Client: The target is a response regulator from the Terrabacteria group, possibly just one domain of it. The site is a patch of helices and adjoining loops.

Target sequence: MPVEVLICDDQEAFRSAAREVVAAVKGFEVVGLVETGEESVVAAGRLRPDLVLMDVNLPDIDGLEASRRITGADPKVVVLLLSTYDLEEFSSRIAGSGAIGFISKATFGPEVLCEVWARAAATD

Starting minibinder: MSEREFNRQFEALLKAIREGDDERIFAILLKVMGELGREGNLRAMKEFYNYFLIGLRAKRPADQ

Structure prediction before any mutation:
Amino acid sequence: MPVEVLICDDQEAFRSAAREVVAAVKGFEVVGLVETGEESVVAAGRLRPDLVLMDVNLPDIDGLEASRRITGADPKVVVLLLSTYDLEEFSSRIAGSGAIGFISKATFGPEVLCEVWARAAATD
Amino acid sequence: MSEREFNRQFEALLKAIREGDDERIFAILLKVMGELGREGNLRAMKEFYNYFLIGLRAKRPADQ
Repeated sequence: MPVEVLICDDQEAFRSAAREVVAAVKGFEVVGLVETGEESVVAAGRLRPDLVLMDVNLPDIDGLEASRRITGADPKVVVLLLSTYDLEEFSSRIAGSGAIGFISKATFGPEVLCEVWARAAATD
Repeated sequence: MSEREFNRQFEALLKAIREGDDERIFAILLKVMGELGREGNLRAMKEFYNYFLIGLRAKRPADQ
């Protein structure tokens, strides 16, 4: 069964590039593309994805808040936060968000996606 | 450059990457970066370049 991925970002070009990244990882598939934090919460509840790729900067609620709502409603959903911002600036805020990690968009790619998923899928 | 044109050029770039059309990749980059540079739009230039790199990673391994 494929790993089902929901992508949340308000920029069309990033959503297109992220879809290419997901397609490059064997056994992954995109099940939804959304543009806002509130849409991501609704879509996650409906689609029950395995992984959410969540931009921190969204036009309504930010990705940290959206992540809190999603993981609070379903702890099995893995959220990976993505941003152009420096991890150092957000490190303490990430800890309270329910997200498994934070990756700069500058380093985002199939290898990082696969590694983060493998780590998250490991039983704790 | 309008948001619509930015996105259209980026879709063309992703297609060129998938096809391995290096000449078209270079032509698109030159056109877009030239236009954004003349506008002084550094934010859009950085975004297009970073998203281009993501597209490359999706097609090619980080290290060959």

How do they meet?

Consultant: Every structure and outcome here comes from computational prediction, with nothing measured. On the binder's first helix, F6 and F10 rest against target A13, with F10 also reaching target A17. Binder N7 hydrogen-bonds to target E12, and binder E11 to target S16. Binder L14 lies against target S16 and E20, and binder R18 forms a salt bridge with that glutamate. The binder's third helix contributes Y51, I54, R57 and A58.

Client: Call the best design so far the parent. In the first round, is the I54->V variant a stronger binder than the parent, or a weaker one?

Consultant: A weaker one, by prediction, so I54 stays. Isoleucine touches target F14, A17 and F108, while valine reaches only A17. Binder L14 also loses target E20. Binder N50 and Y51 gain contacts, but these apparently cannot make up for a less well filled hydrophobic patch.

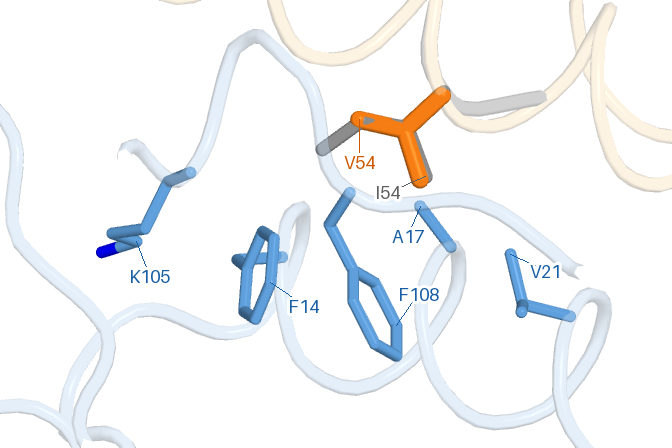
I54->V is shown near target F14, A17 and F108, with the old side chain gray, the new one orange and target residues blue. These views use one predicted model apiece and draw its polar contacts as dashes; some don't hold up in repeat predictions, and the text doesn't count them.

Client: How does N50->D affect the thermodynamic favourability of binding?

Consultant: It is predicted to go up, and D50 joins the parent. Asparagine has no steady contact, whereas aspartate sits against target A106. Binder K46 also gains target T84, and binder Y51 gains target Q11. The third helix may be seating better as a whole.

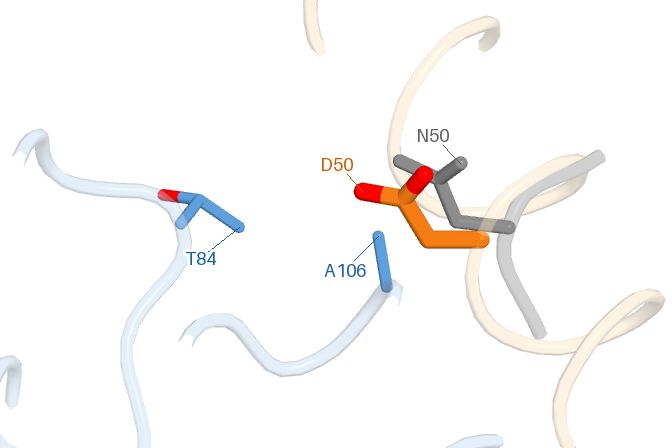
N50->D is shown with target T84 and A106.

Client: Is the N7->Y variant worse at binding than the parent?

Consultant: Yes, it is predicted to be far worse, so N7 stays. Tyrosine touches target E12 and A13 and hydrogen-bonds to target S16, but gives up asparagine's hydrogen bond to E12. That bond, or the smaller side chain's fit, seems to matter more than added contact.

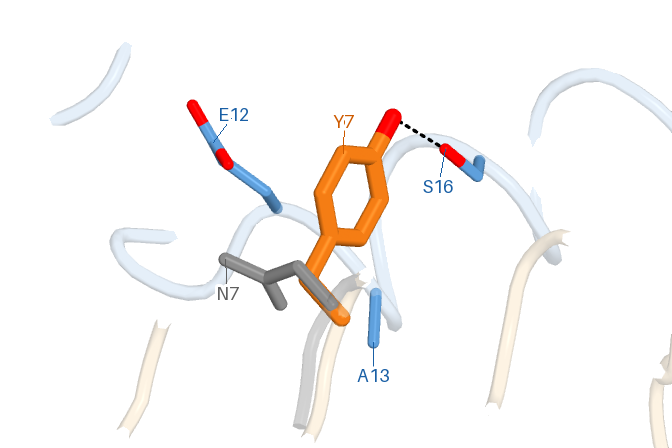
N7->Y is shown with target E12, A13 and S16.

Client: What is the expected outcome of G37->A with P61->Y?

Consultant: Likely much improved, and both mutations carry forward. Near the end of the third helix, proline has no steady contact, but tyrosine spreads over target A24, V25, P110 and E111. Binder A62 now meets target A24 too. Position 37, in the second helix, stays off the target. The newly covered, largely nonpolar surface is a plausible cause, though replacing glycine or proline can also steady a helix, and neither mutation is tested alone.

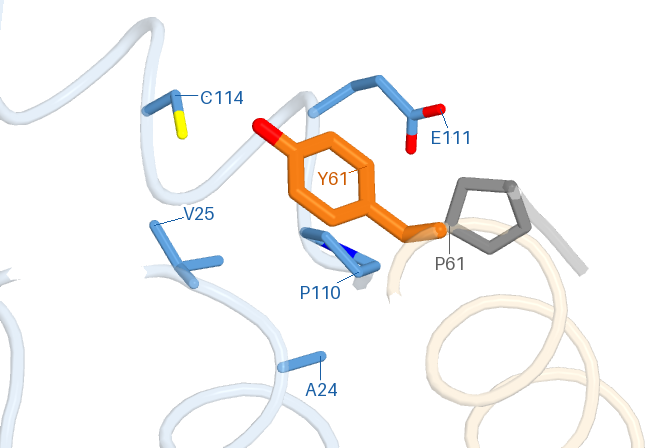
P61->Y is shown with target A24, V25, P110 and E111.

Client: Is N7->R with A58->K predicted to improve on the parent?

Consultant: No, it is a large step backward, and the variant cannot be placed reliably. In the parent, N7 bonds to target E12 and A58 fits against target E20 and V21. Long side chains may crowd these spots despite the attractive acids nearby, but either mutation could be responsible.

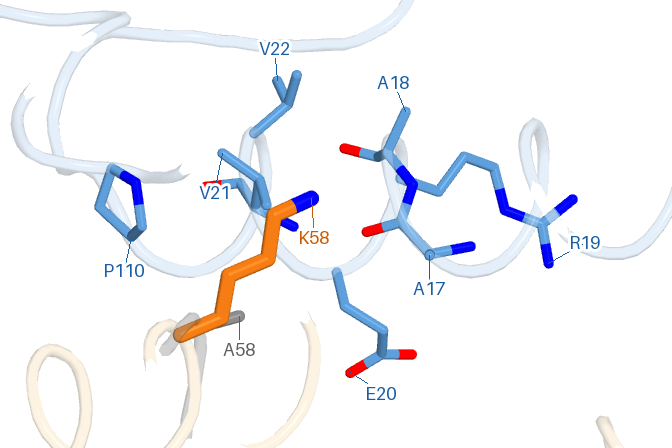
A58->K is laid onto the parent's pose near target A17, E20 and V21.

Client: Does Y61->M make a stronger binder or a weaker one?

Consultant: Neither; it is predicted to bind equivalently, and a tie leaves the parent unchanged. Methionine keeps target A24 and P110 but loses target V25 and E111, while binder A62 slips off A24. A flexible hydrophobic side chain covering part of this patch appears sufficient.

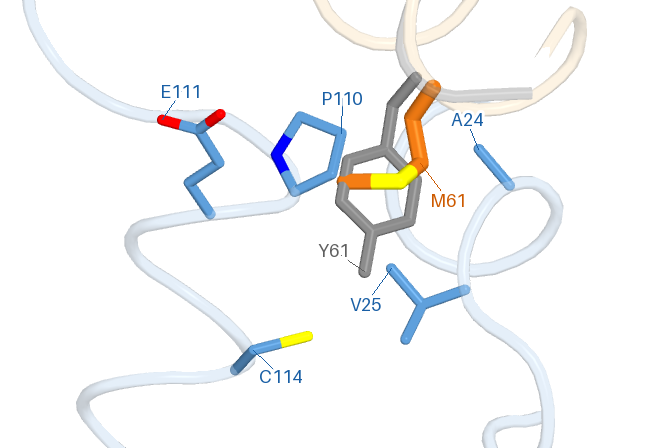
Y61->M is shown with target A24, V25, P110 and E111.

Client: What do D21->N and L53->M together do to the favourability of binding?

Consultant: It is essentially unaffected in the prediction. Binder position 21 is in a loop and 53 is in the third helix. Neither holds a contact with the target before or after, which fits the result.

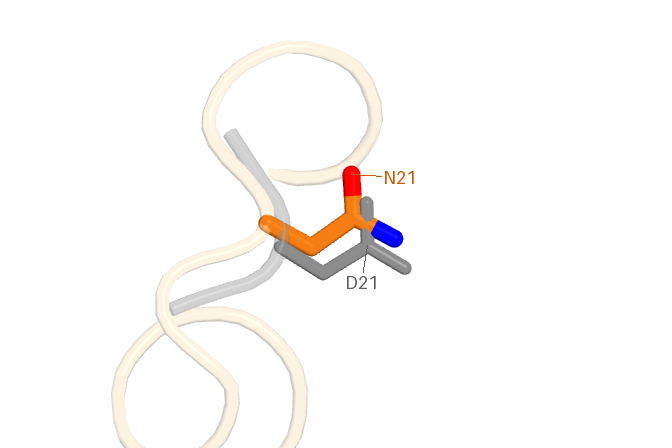
D21->N is shown with no target residue close enough to draw.

Client: Is the variant with E47->D and Y51->F worse at binding?

Consultant: No, it is modelled as equivalent. On the third helix, the shorter acid at 47 still hydrogen-bonds to target Q11. Phenylalanine loses tyrosine's bond to Q11 and its contact with target K105, but the ring remains against target Q11, A13 and F14, which may be what counts.

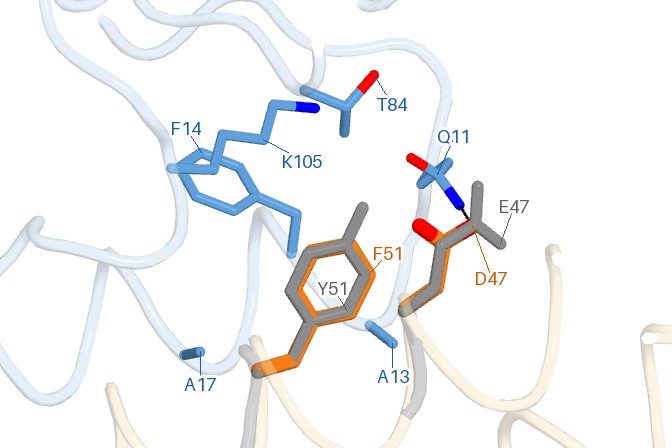
Y51->F and E47->D are shown with target Q11, A13, F14 and K105.

Client: Give the expected outcome of A62->I relative to the parent.

Consultant: Likely comparable. At the tip of the third helix, both side chains touch only target A24, so the extra hydrophobic bulk finds no new partner.

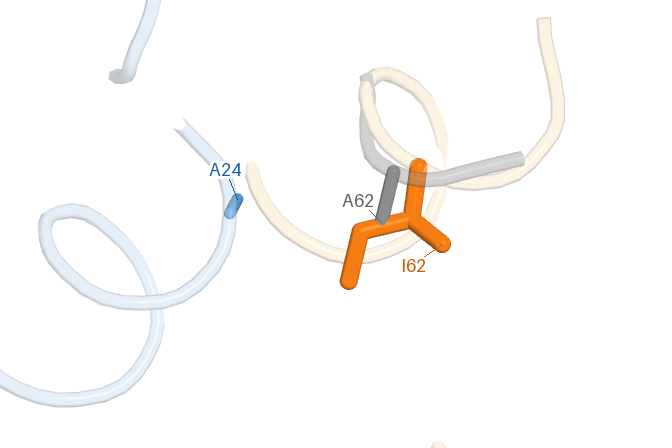
A62->I is shown beside target A24.

Client: Is E47->V predicted to be an improvement?

Consultant: No, roughly equal. Valine cannot make glutamate's hydrogen bond to target Q11 and merely grazes that residue, while binder F6 loses target A13. Both interactions look dispensable here.

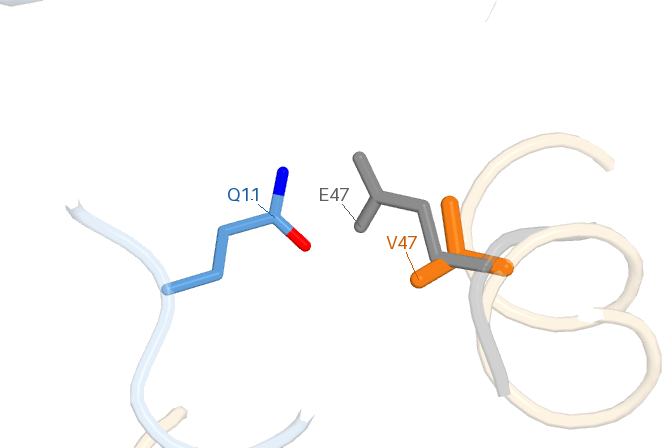
E47->V is shown beside target Q11.

Client: Which describes L14->E with I54->L, stronger or weaker?

Consultant: Far weaker, as predicted, with no dependable bound arrangement. The parent's L14 lies against target S16 and E20, so a glutamate there could be repelled by E20. Leucine branches differently from isoleucine and might fit target F14, A17 and F108 poorly. This round cannot separate those explanations.

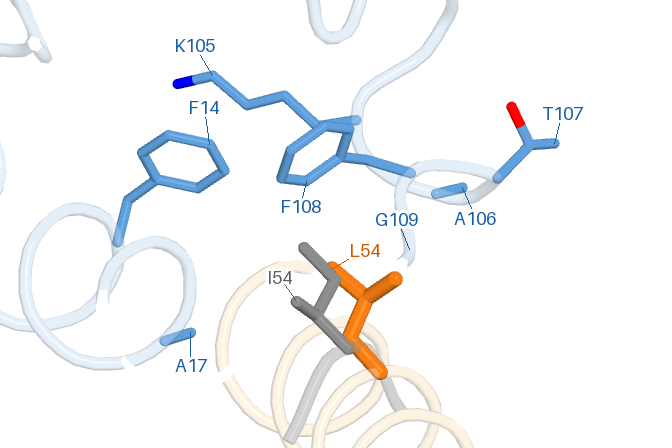
I54->L is laid onto the parent's pose near target F14, A17 and F108.

Client: How does the favourability of binding respond to E11->R?

Consultant: It is computed to stay about level. Glutamate bonds to target S16 but sits near the like charge of target E12. Arginine drops that bond and forms a salt bridge with E12. The changes may cancel, or surrounding water may blunt the benefit of pairing charges.

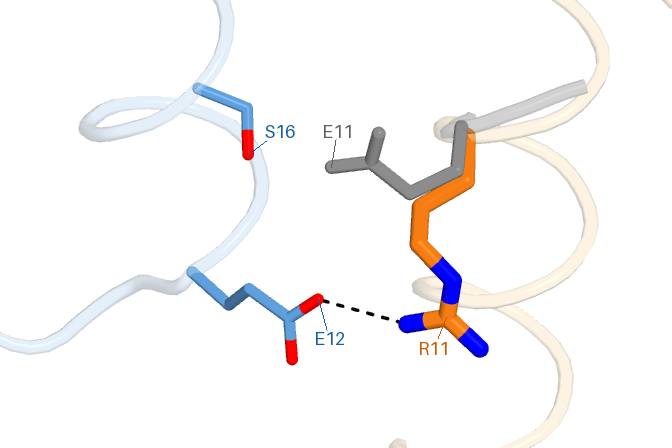
E11->R is shown with target E12 and S16.

Client: Does A62->E make binding worse?

Consultant: No, the prediction is equivalent. Alanine rests on target A24, while glutamate only brushes it. Together with the isoleucine result, this suggests a tolerant position at the rim of the interface.

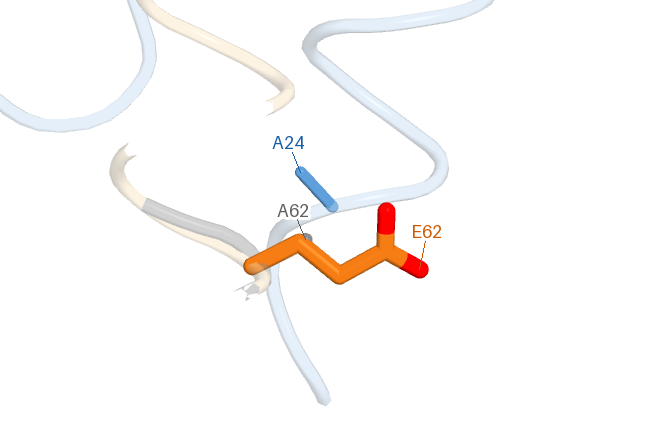
A62->E is shown beside target A24.

Client: What should I expect from Y51->F alone?

Consultant: Binding is likely comparable to the parent's. Again the hydrogen bond to target Q11 and the contact with target K105 disappear, while the ring stays on target Q11, A13 and F14. With no second mutation involved, this is more direct evidence that the hydroxyl is optional.

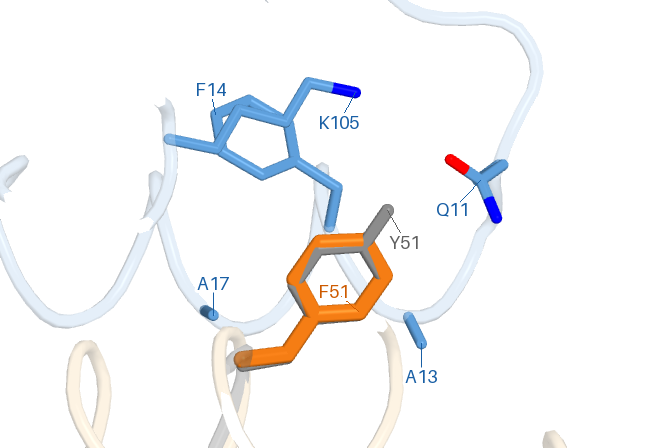
Y51->F is shown with target Q11, A13, F14 and K105.

Client: Is Y61->F predicted to improve on the parent?

Consultant: No, they are roughly equal. Phenylalanine covers target A24, V25, P110 and E111 just as tyrosine does. Since methionine also serves, the useful property seems to be nonpolar bulk.

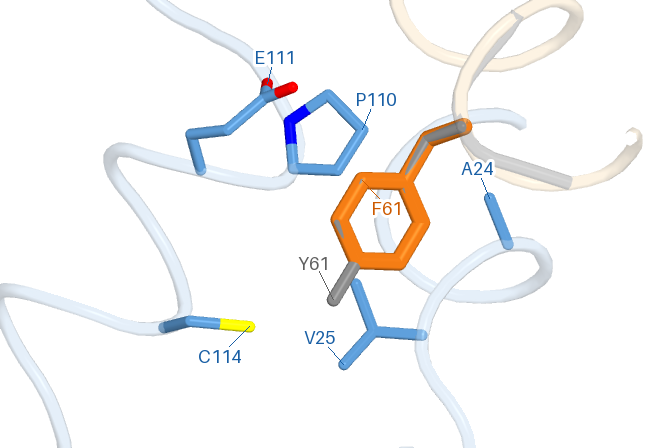
Y61->F is shown with target A24, V25, P110 and E111.

Client: Is the variant with E11->S and D50->F stronger or weaker?

Consultant: Neither; modelled binding is equivalent. Serine sheds both the bond to target S16 and the like-charge pairing with target E12. Phenylalanine keeps target A106 and adds target T84 and K105, and binder I54 also reaches K105. Position 50 apparently need not be acidic, though the two mutations could be offsetting each other.

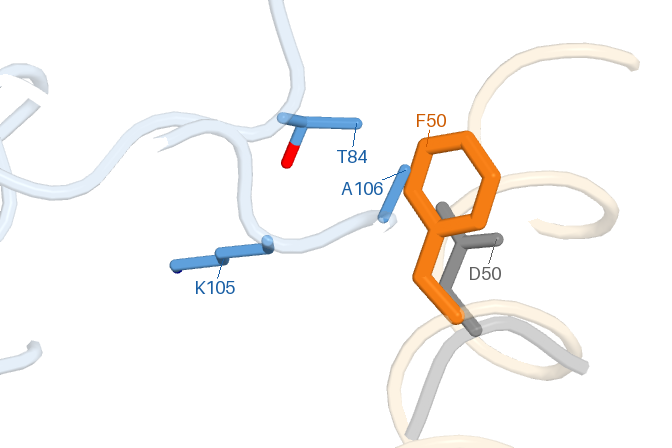
D50->F is shown with target T84, K105 and A106.

Client: How is the favourability of binding affected by I54->Y?

Consultant: It goes down sharply in the prediction, which yields no trustworthy placement. Isoleucine nestles among target F14, A17 and F108, where tyrosine's large ring and polar tip probably do not fit. Given that valine also loses ground, the space appears selective for size.

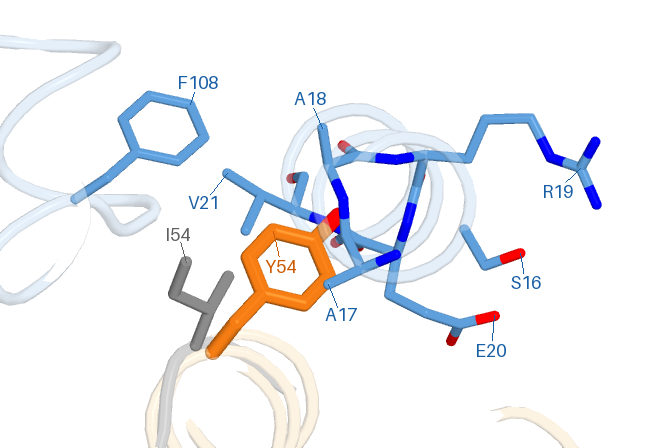
I54->Y is laid onto the parent's pose near target A17, V21 and F108.

Client: Is N7->Y with D50->K worse at binding than the parent?

Consultant: Yes, far worse by prediction. Tyrosine again trades the hydrogen bond with target E12 for one with target S16, and binder F6 loses target A13. Lysine keeps target A106 and also meets target K105, a like charge. N7->Y is the likelier cause because it is so damaging alone, leaving lysine's own effect unclear.

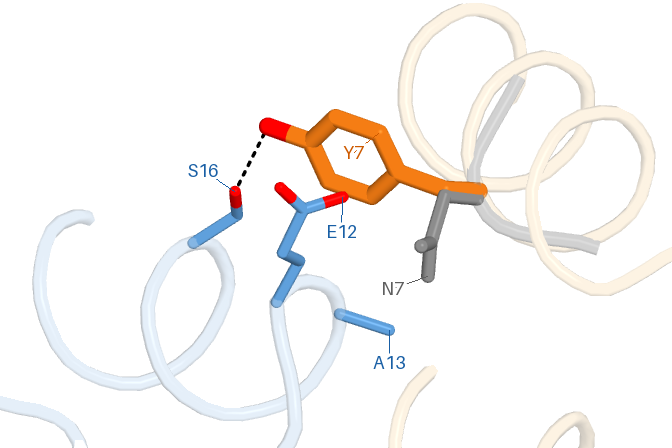
N7->Y is shown with target E12, A13 and S16.

Client: Report the expected outcome of Y51->H with R57->T.

Consultant: Likely severely impaired, and the bound position becomes uncertain. In the parent, Y51 covers target Q11, A13, F14 and K105. Binder R57 hydrogen-bonds to the backbone of target A106 and F108 and leans on target T107. Threonine is probably too short for those bonds, and histidine offers a smaller, more polar ring. Either or both could explain the loss.

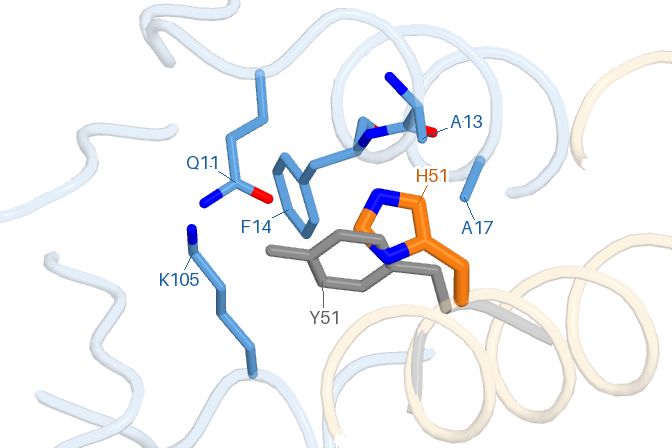
Y51->H is laid onto the parent's pose near target Q11, A13, F14 and K105.

Client: Which design is best overall?

Consultant: The one carrying G37->A, N50->D and P61->Y. It is predicted to bind far better than the start, with a confidently modelled interface.

Its sequence: MSEREFNRQFEALLKAIREGDDERIFAILLKVMGELAREGNLRAMKEFYDYFLIGLRAKRYADQ

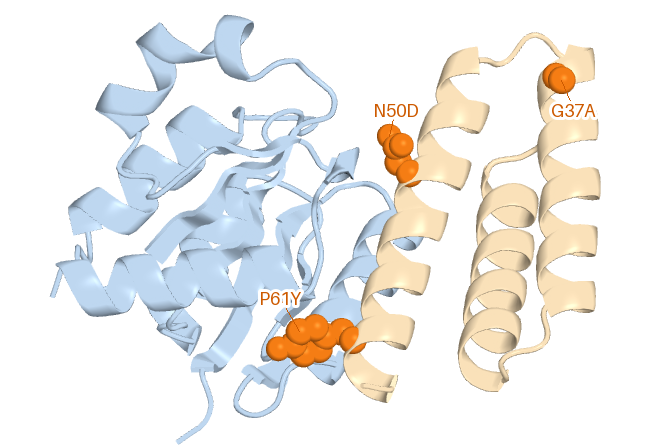
The whole final complex shows the target in pale blue and the binder in pale orange, with side chains that differ from the start as orange spheres.

Client: What does this target want from a binder?

Consultant: The predictions favor a closely fitted hydrophobic centre, with binder I54 against target F14, A17 and F108, and tyrosine or phenylalanine at binder 51 beside it. They also favor a sizeable hydrophobic residue at binder 61 over target A24 and P110. Tyrosine, phenylalanine and methionine all serve there, each in a design carrying A37.

Around that centre, they favor binder N7 bonding to target E12, and aspartate over asparagine at binder 50, near target A106. Binder L14, R57 and A58 are sensible to keep for nonpolar contact, backbone hydrogen bonds and small size respectively, although the evidence comes only from paired mutations. Binder F6, F10 and R18 also touch the target but are never varied. Binder positions 11, 47 and 62 tolerate quite different side chains.

The predictions argue against shrinking or enlarging I54 and against tyrosine at binder 7. More tentatively, they warn against an acid facing target E20 from binder 14 and long side chains at binder 7 and 58. An added contact or salt bridge does not by itself improve predicted binding, so preserve the central fit while covering the nonpolar surface next to it.